# Interface edits in a minibinder against a Spirochaeta thermophila DNA polymerase beta domain

The binder covered a surface of the Spirochaeta thermophila DNA polymerase beta domain protein region where a helix exposed leucine, phenylalanine and valine side chains, bordered by acidic and basic residues.

Target sequence: MLKEGSKKKQHKGGELVPMKNEKMNRQELISLLRTLKPVLEDRYRIRSIALFGSFARDEQSQSSDIDLLVEFEEEADLFDLVGASQYLERHLHRPVDLVSSRALRENLQESVRKDVVFV

Starting binder, 71 residues with three helices: MSLREFLAEAFPESEANREGAAEPIYYRMLEWLKENGSELSESEYRQLMRLLEEAEEDIEREEERARRAAQ

This is the structural model for those sequences.
Amino acid sequence: MLKEGSKKKQHKGGELVPMKNEKMNRQELISLLRTLKPVLEDRYRIRSIALFGSFARDEQSQSSDIDLLVEFEEEADLFDLVGASQYLERHLHRPVDLVSSRALRENLQESVRKDVVFV
Amino acid sequence: MSLREFLAEAFPESEANREGAAEPIYYRMLEWLKENGSELSESEYRQLMRLLEEAEEDIEREEERARRAAQ
């Protein structure tokens, strides 16, 4: 019996990974993000967060990264960006690609804008 | 060492974010990229390039603040 870990096909202490989010879809991800949003705003100086990419279209695979578009407060810095990314990966158990809204040059690309789902 | 592991080491939660920290981090990332860049996926490489760019902007803001404080 894999004791100190999860109950599901795990072999590590802490969390069971392979089966955990097999059913996670767009709505479940949005719900999780809403739960995490207050910490993101308070601790990492985030003003808004939006989902885009395959999860926003509910077309994700098991290997899809979670793509998030984030607007930071003016005072935010590199540590806020990296810290938020690490916090999200820890709680969502999947790679997260955070893109700052200021890094999208010359208006948001239309494809990103069409797909975004604000949290 | 993977990009994720490198970033966790370079940006530990227990260390305070300090003014002036962006420049040392920038050079650490740049050096790591030189040593490990050939093993990165395209998306990982782009992620690291975005982080380097953000670090450069932070460094510039820190320098601007320092100049204004010296006036």

All structures and changes in binding were predicted by computation, and none was confirmed by measurement. Each mutant was made by editing the working design, meaning the best binder up to that point.

(1) The first mutant combined p.Arg4Tyr, p.Leu7Ala, p.Glu13Ile and p.Glu57Asp. Binder Arg4 and Glu13 had formed salt bridges with target Glu89 and Arg90, respectively; binder Leu7 had a backbone hydrogen bond to target Gln86, and binder Glu57 had grazed target Arg102. The predicted effect on binding was strongly unfavorable. No reliable complex emerged. Removing both salt bridges may have contributed, but no edit was isolated.

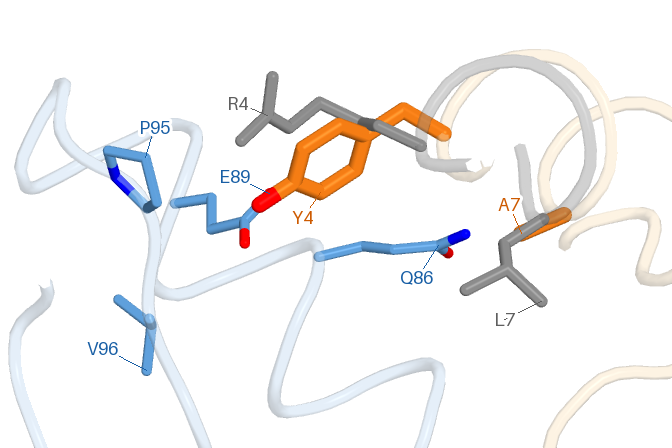
Edits p.Arg4Tyr and p.Leu7Ala overlaid on the earlier pose near target Gln86 and Glu89, with old side chains gray, new ones orange and target residues blue. Throughout, dashed lines are the polar contacts of just the one model drawn; only those that persist from model to model count as bonds in the text.

(2) This mutant carried p.Phe11Tyr, p.Ala55Ser, p.Asp58Leu and p.Arg61Lys. Binder Phe11 had rested against target Leu78, Phe79 and Val82. In binder helix 3, Ala55 had brushed target Leu78, Asp58 had hydrogen-bonded to that residue's backbone, and Arg61 had lain near target Arg102. Following these edits, the target was predicted to be bound far worse. The binder could not be placed reliably, possibly because both nonpolar packing and a hydrogen bond were disturbed.

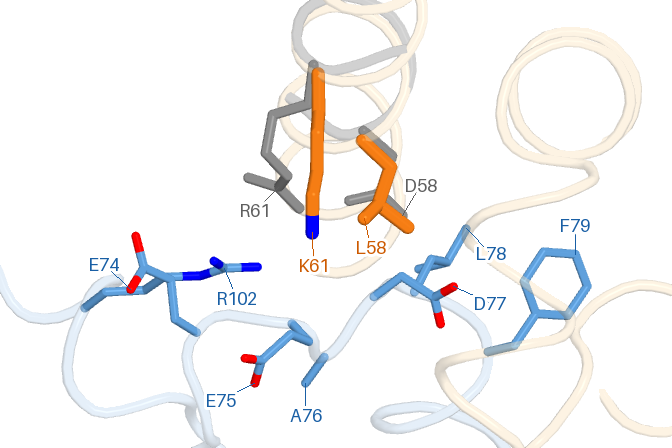
Edits p.Asp58Leu and p.Arg61Lys overlaid on the earlier pose near target Asp77, Leu78 and Arg102.

(3) Edits p.Arg4Leu, p.Phe11His, p.Glu13Lys and p.Arg61Lys replaced the partners of target Glu89, the nonpolar patch and Arg90, along with the arginine near target Arg102. Introducing them gave a steep decline in computed binding. No dependable pose was found. Binder Lys13 may have repelled target Arg90, although the other edits could also have been responsible.

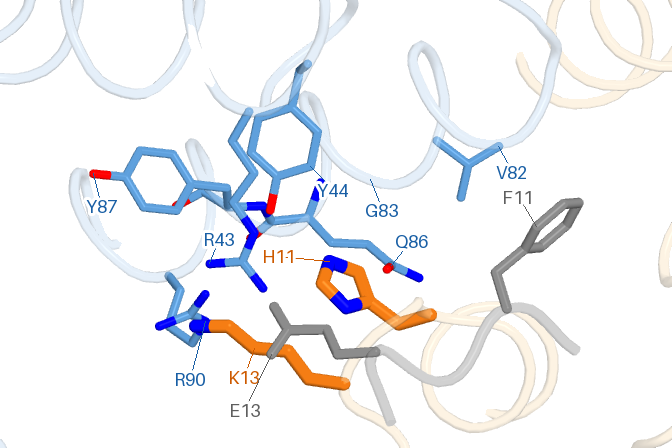
Edits p.Phe11His and p.Glu13Lys overlaid on the earlier pose near target Val82 and Arg90.

(4) On its own, p.Glu13Tyr replaced the binder loop glutamate that had paired with target Arg90. Given this edit, binding was expected to be greatly diminished. The binder's position became uncertain, suggesting that a neutral aromatic ring could not substitute for a carboxylate opposite the arginine.

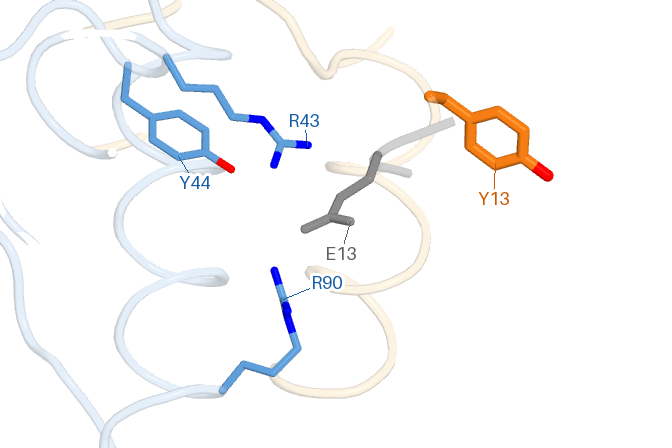
Edit p.Glu13Tyr overlaid on the earlier pose near target Tyr44 and Arg90.

(5) Edit p.Glu57Met changed a helix 3 residue that had only grazed target Arg102. Next to the working design, this mutant was predicted to bind better. The methionine lightly touched target Arg102 and Ala103, while binder Glu54 gained a hydrogen bond to target Ser100. The benefit may therefore have been indirect. The edit was carried forward.

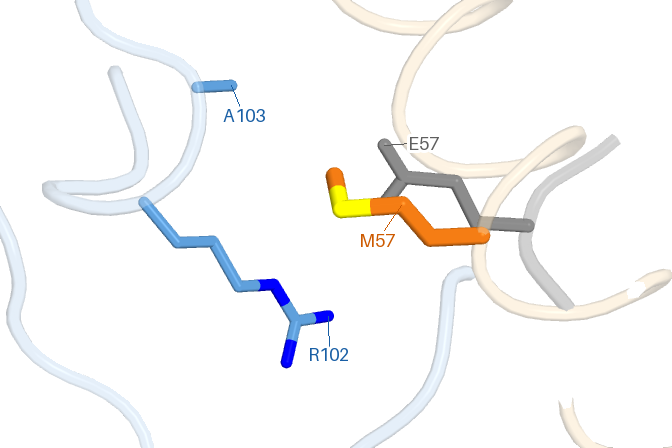
Edit p.Glu57Met beside target Arg102 and Ala103.

(6) Edit p.Ala22Tyr enlarged a helix 2 residue that had lacked any consistent target contact. Built into the working design, it tightened modelled binding. The tyrosine lay against target Asp77 and Phe79 and hydrogen-bonded to the aspartate, so its ring and hydroxyl probably suited this boundary between nonpolar and acidic surface. Binder Arg18 also reached target Asp77, and binder Arg61 gained a hydrogen bond to the target Glu74 backbone. The edit was retained.

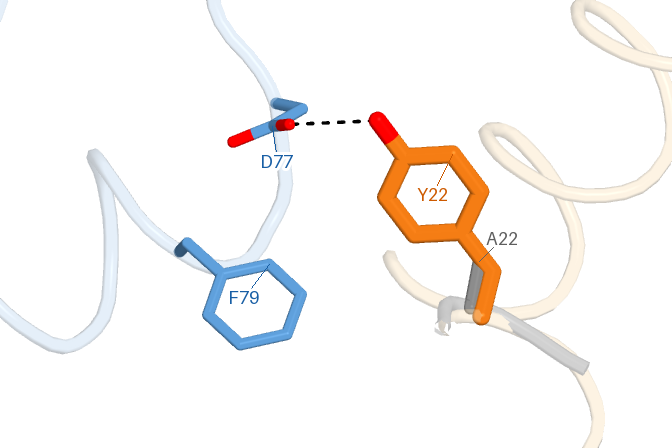
Edit p.Ala22Tyr beside target Asp77 and Phe79.

(7) Edit p.Glu42Asp shortened a helix 3 side chain that had no lasting contact with the target. Its predicted effect was essentially neutral. The aspartate likewise found no partner, consistent with a charge-preserving change outside the interface. The working design kept Glu42.

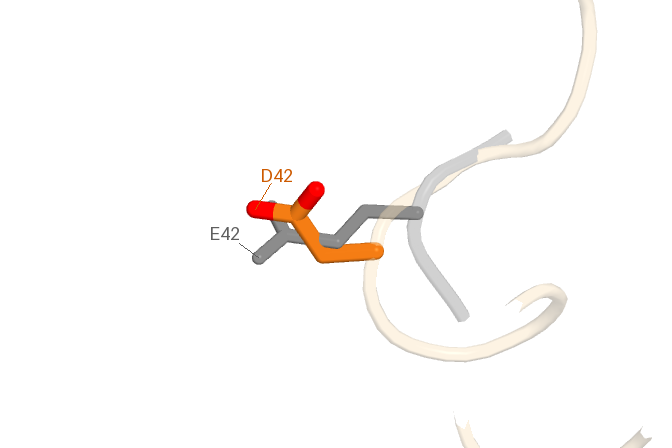
Edit p.Glu42Asp, with no target residue near enough to draw.

(8) Edit p.Arg28Ala truncated a helix 2 residue that also had no persistent target partner. Following this edit, the target was expected to be bound much less well. The alanine made no stable contact either, but the pose shifted. Binder Glu13 lost its salt bridge to target Arg90, and binder Arg61 lost its hydrogen bonds to the backbone of target Glu74 and Ala76. The original arginine may have supported the binder's own structure; direct contacts did not explain the shift.

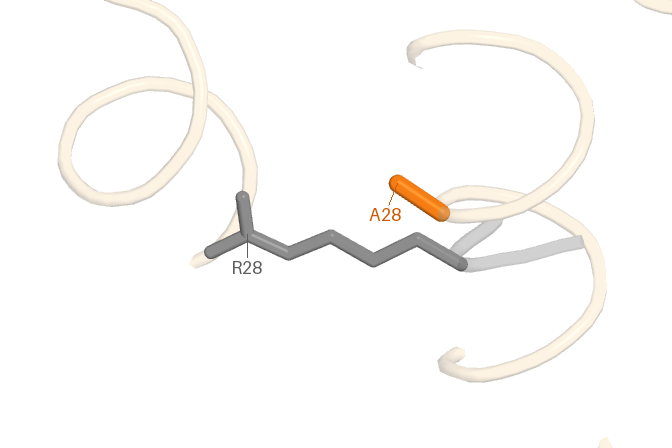
Edit p.Arg28Ala, with the old binder overlaid on the new pose and no target residue near enough to draw.

(9) This mutant combined p.Arg4Tyr, p.Phe11Gly, p.Gln47Lys and p.Arg61Asn. On the target, the old residues had respectively paired with Glu89, covered the nonpolar patch, brushed Val96 and hydrogen-bonded to the backbone of Glu74 and Ala76. Introducing the set produced a large drop in predicted binding. No credible complex resulted. Loss of the phenyl ring was one plausible cause among several.

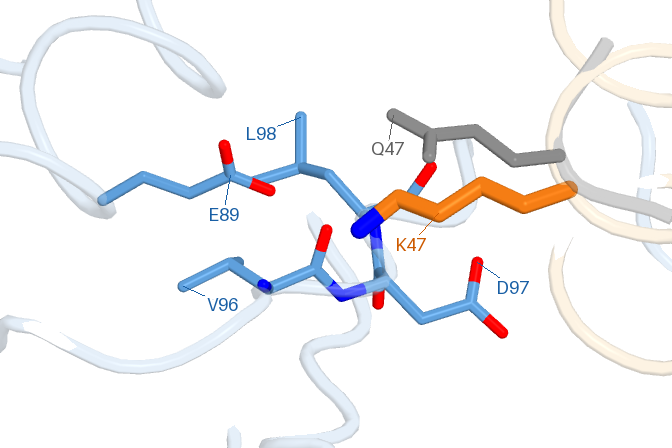
Edit p.Gln47Lys overlaid on the earlier pose near target Val96 and Asp97.

(10) Edits p.Met1Pro, p.Ser14Gly, p.Ser43Arg and p.Tyr45Arg were made together. Binder Ser43 had lightly touched target Asp65, and the others had no regular contact. Given these edits, binding was expected to improve. Binder Arg43 formed salt bridges with target Asp65, Asp67 and Asp97, while the other new residues remained unengaged. A positive charge facing this acidic cluster was the likeliest explanation, although it was not tested alone. All four edits were carried forward.

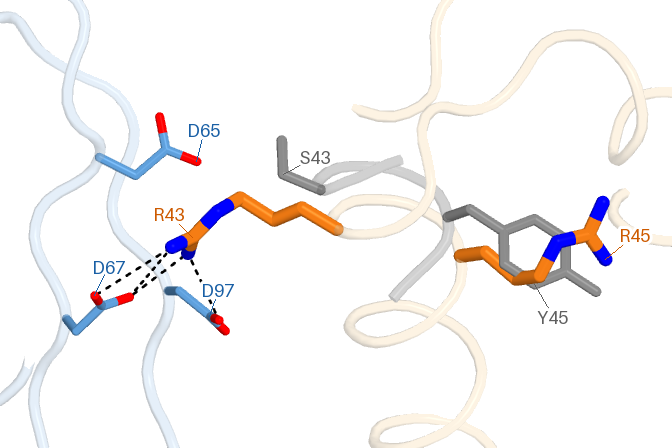
Edits p.Ser43Arg and p.Tyr45Arg with target Asp65, Asp67 and Asp97.

(11) This mutant carried p.Arg4Asn, p.Leu7Ile, p.Arg18Ile and p.Asp58Ser. Binder Arg4 and Leu7 had engaged target Glu89 and Gln86. Binder Arg18 had formed salt bridges with target Asp77 and Asp80, and binder Asp58 with target Arg102. Compared with the working design, the mutant was predicted to bind far worse. In the binder, Asn4 only grazed target Glu89, Ile7 lay against target Gln86, Ile18 had no stable partner, and Ser58 kept just the hydrogen bond to the target Leu78 backbone. The lost salt bridges probably outweighed any added packing.

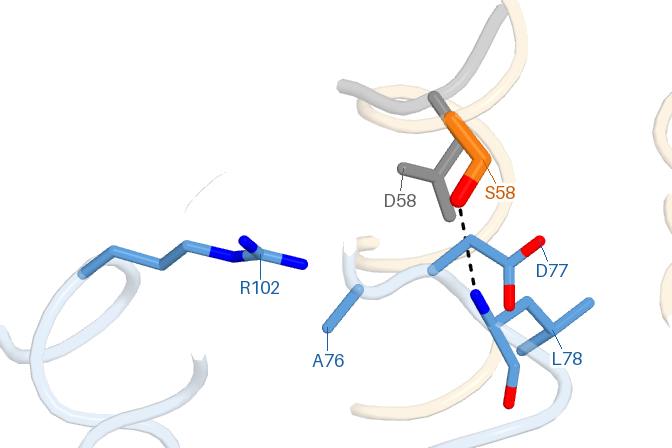
Edit p.Asp58Ser beside target Asp77, Leu78 and Arg102.

(12) Edit p.Tyr22Asn replaced the ring that had contacted target Asp77 and Phe79. Placed in the working design, it greatly loosened computed binding. The asparagine held neither contact, and binder Leu7 lost its hydrogen bond to target Gln86. Like the original alanine, asparagine was apparently too short to reach, despite its ability to donate hydrogen bonds.

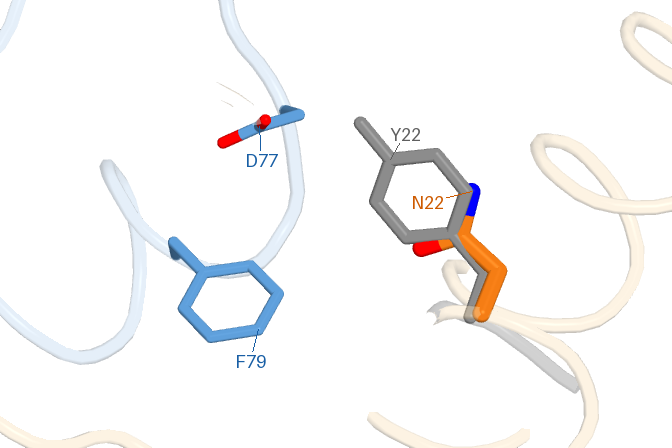
Edit p.Tyr22Asn with target Asp77 and Phe79.

(13) Edit p.Arg18Met altered the binder loop arginine that had paired with target Asp77 and Asp80, rested on target Phe79 and lain near target Arg45. The prediction for binding was strongly unfavorable. No trustworthy pose remained. Methionine is long and flexible but uncharged, which suggested that attraction to the aspartates mattered more than any repulsion from the target arginine.

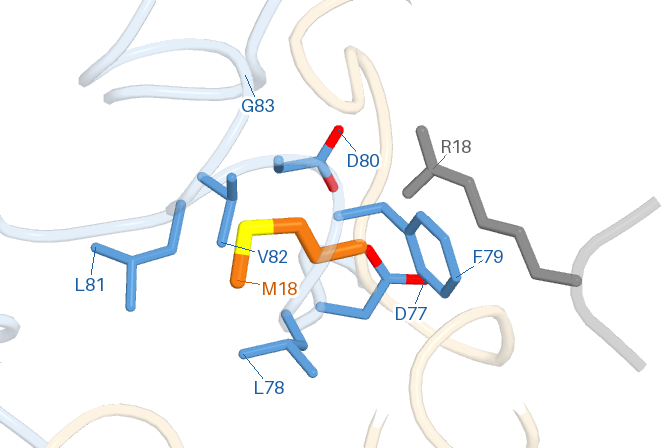
Edit p.Arg18Met overlaid on the earlier pose near target Asp77, Phe79 and Asp80.

(14) Edit p.Arg18Val put a short, branched side chain in place of the same partner of target Asp77, Phe79 and Asp80. After this edit, the target was predicted to be bound far more weakly. The valine merely brushed target Phe79, the pose moved, and binder Leu51 came away from target Leu78. As with isoleucine and methionine, the missing charge was the probable cause.

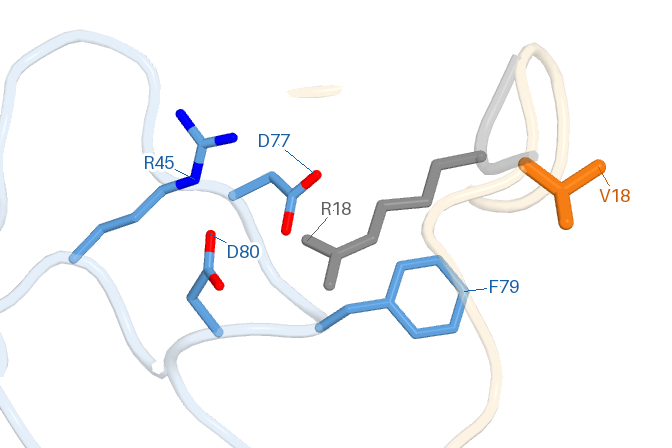
Edit p.Arg18Val with target Arg45, Asp77, Phe79 and Asp80.

(15) Edit p.Leu7His changed the helix 1 residue whose backbone had hydrogen-bonded to target Gln86. Introducing it brought a sharp decline in modelled binding. The complex could not be resolved with confidence. A backbone bond did not explain this sensitivity to the side chain, but leucine may have helped to seat the helix.

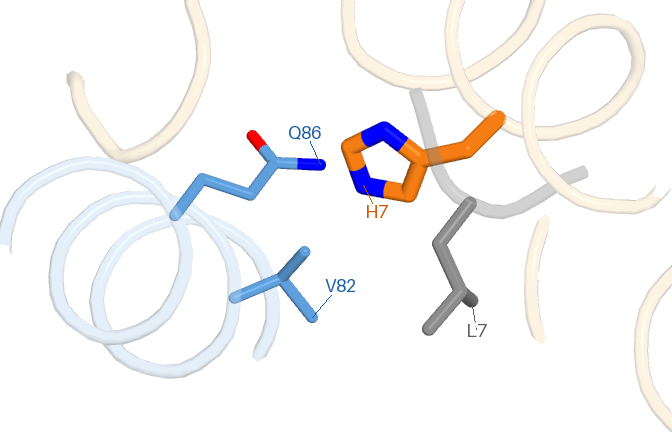
Edit p.Leu7His overlaid on the earlier pose near target Val82 and Gln86.

(16) This mutant combined p.Arg4Pro, p.Leu7Lys, p.Met29Ile and p.Leu51Pro. On the target, the old residues had respectively paired with Glu89, hydrogen-bonded to Gln86, grazed Leu78, and nestled against Leu78, Leu81 and Val82. Given these edits, binding was expected to be severely diminished. No reliable placement was obtained. The prolines may have disrupted binder helices 1 and 3, though individual effects could not be separated.

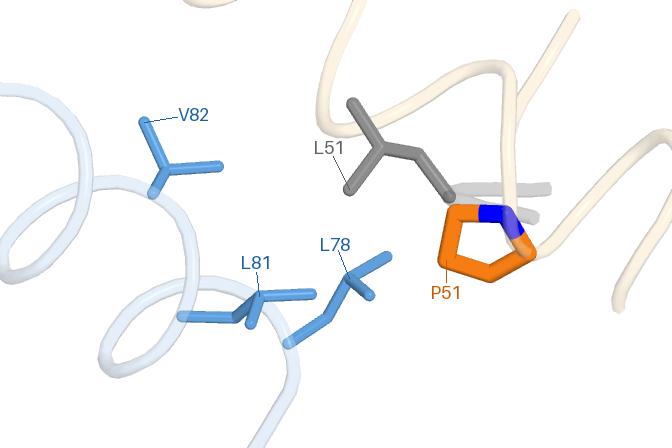
Edit p.Leu51Pro with target Leu78, Leu81 and Val82.

(17) Edit p.Asp58Glu lengthened a side chain that had touched target Asp77, hydrogen-bonded to the target Leu78 backbone and paired with target Arg102. Relative to the working design, this mutant was predicted to bind much worse. The glutamate kept none of these contacts. Binder Arg50 and Leu51 also lost packing against target Val99 and Leu81, although binder Glu13 gained contact with target Tyr44. Since charge was unchanged, the site probably depended on side-chain length.

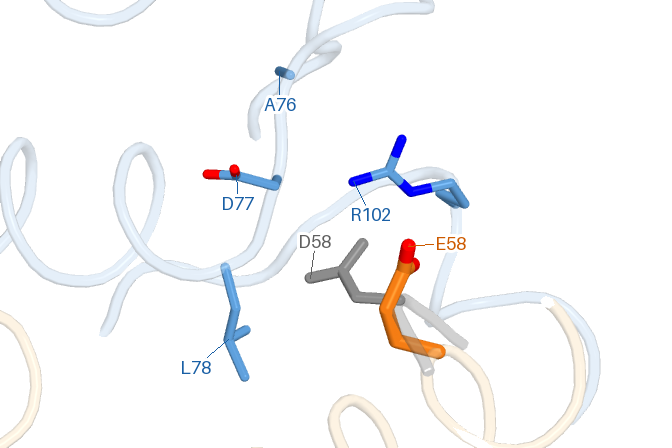
Edit p.Asp58Glu with target Asp77, Leu78 and Arg102.

The best design was mutant 10, which carried p.Met1Pro, p.Ser14Gly, p.Ala22Tyr, p.Ser43Arg, p.Tyr45Arg and p.Glu57Met. It was predicted to bind far better than the starting binder, with a confidently modelled interface.

Final sequence: PSLREFLAEAFPEGEANREGAYEPIYYRMLEWLKENGSELSERERRQLMRLLEEAEMDIEREEERARRAAQ

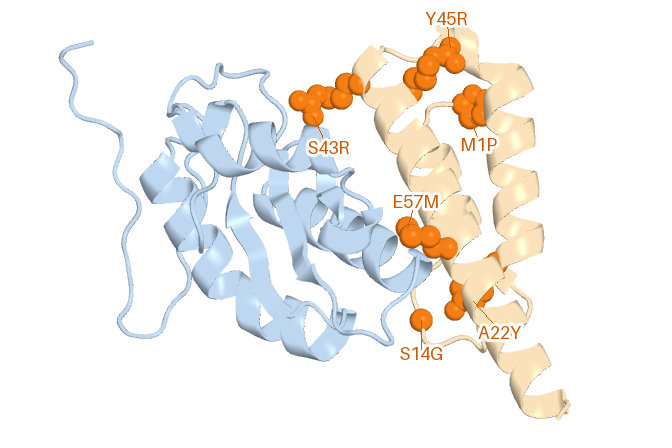
The whole final complex, with the target pale blue, the binder pale orange and side chains that differ from the start as orange spheres.

Overall, the predictions favored a nonpolar center, with binder Phe11, Ala21 and Leu51 covering target Leu78, Phe79, Leu81 and Val82. At its edge, binder position 22 did better with tyrosine, which reached target Asp77 and Phe79, than with alanine or asparagine. Methionine was preferred to glutamate at binder position 57.

Around this center, they favored complementary charges. Single edits supported binder Glu13 opposite target Arg90, binder Arg18 opposite target Asp77 and Asp80, and the short binder Asp58 at target Arg102 and the Leu78 backbone. Support for binder Arg4 at target Glu89, binder Arg43 at the aspartate cluster and binder Arg61 at the target loop backbone came only from combined edits. Binder Arg50, Glu53 and Glu54 paired with target Asp97, Arg105 and Arg102, respectively, but were never varied.

The predictions argued against removing the charge at binder positions 13 or 18, lengthening Asp58, placing histidine at position 7 and, less certainly, putting proline in the interface helices. They also favored keeping binder Arg28, even though it had no steady partner on the target.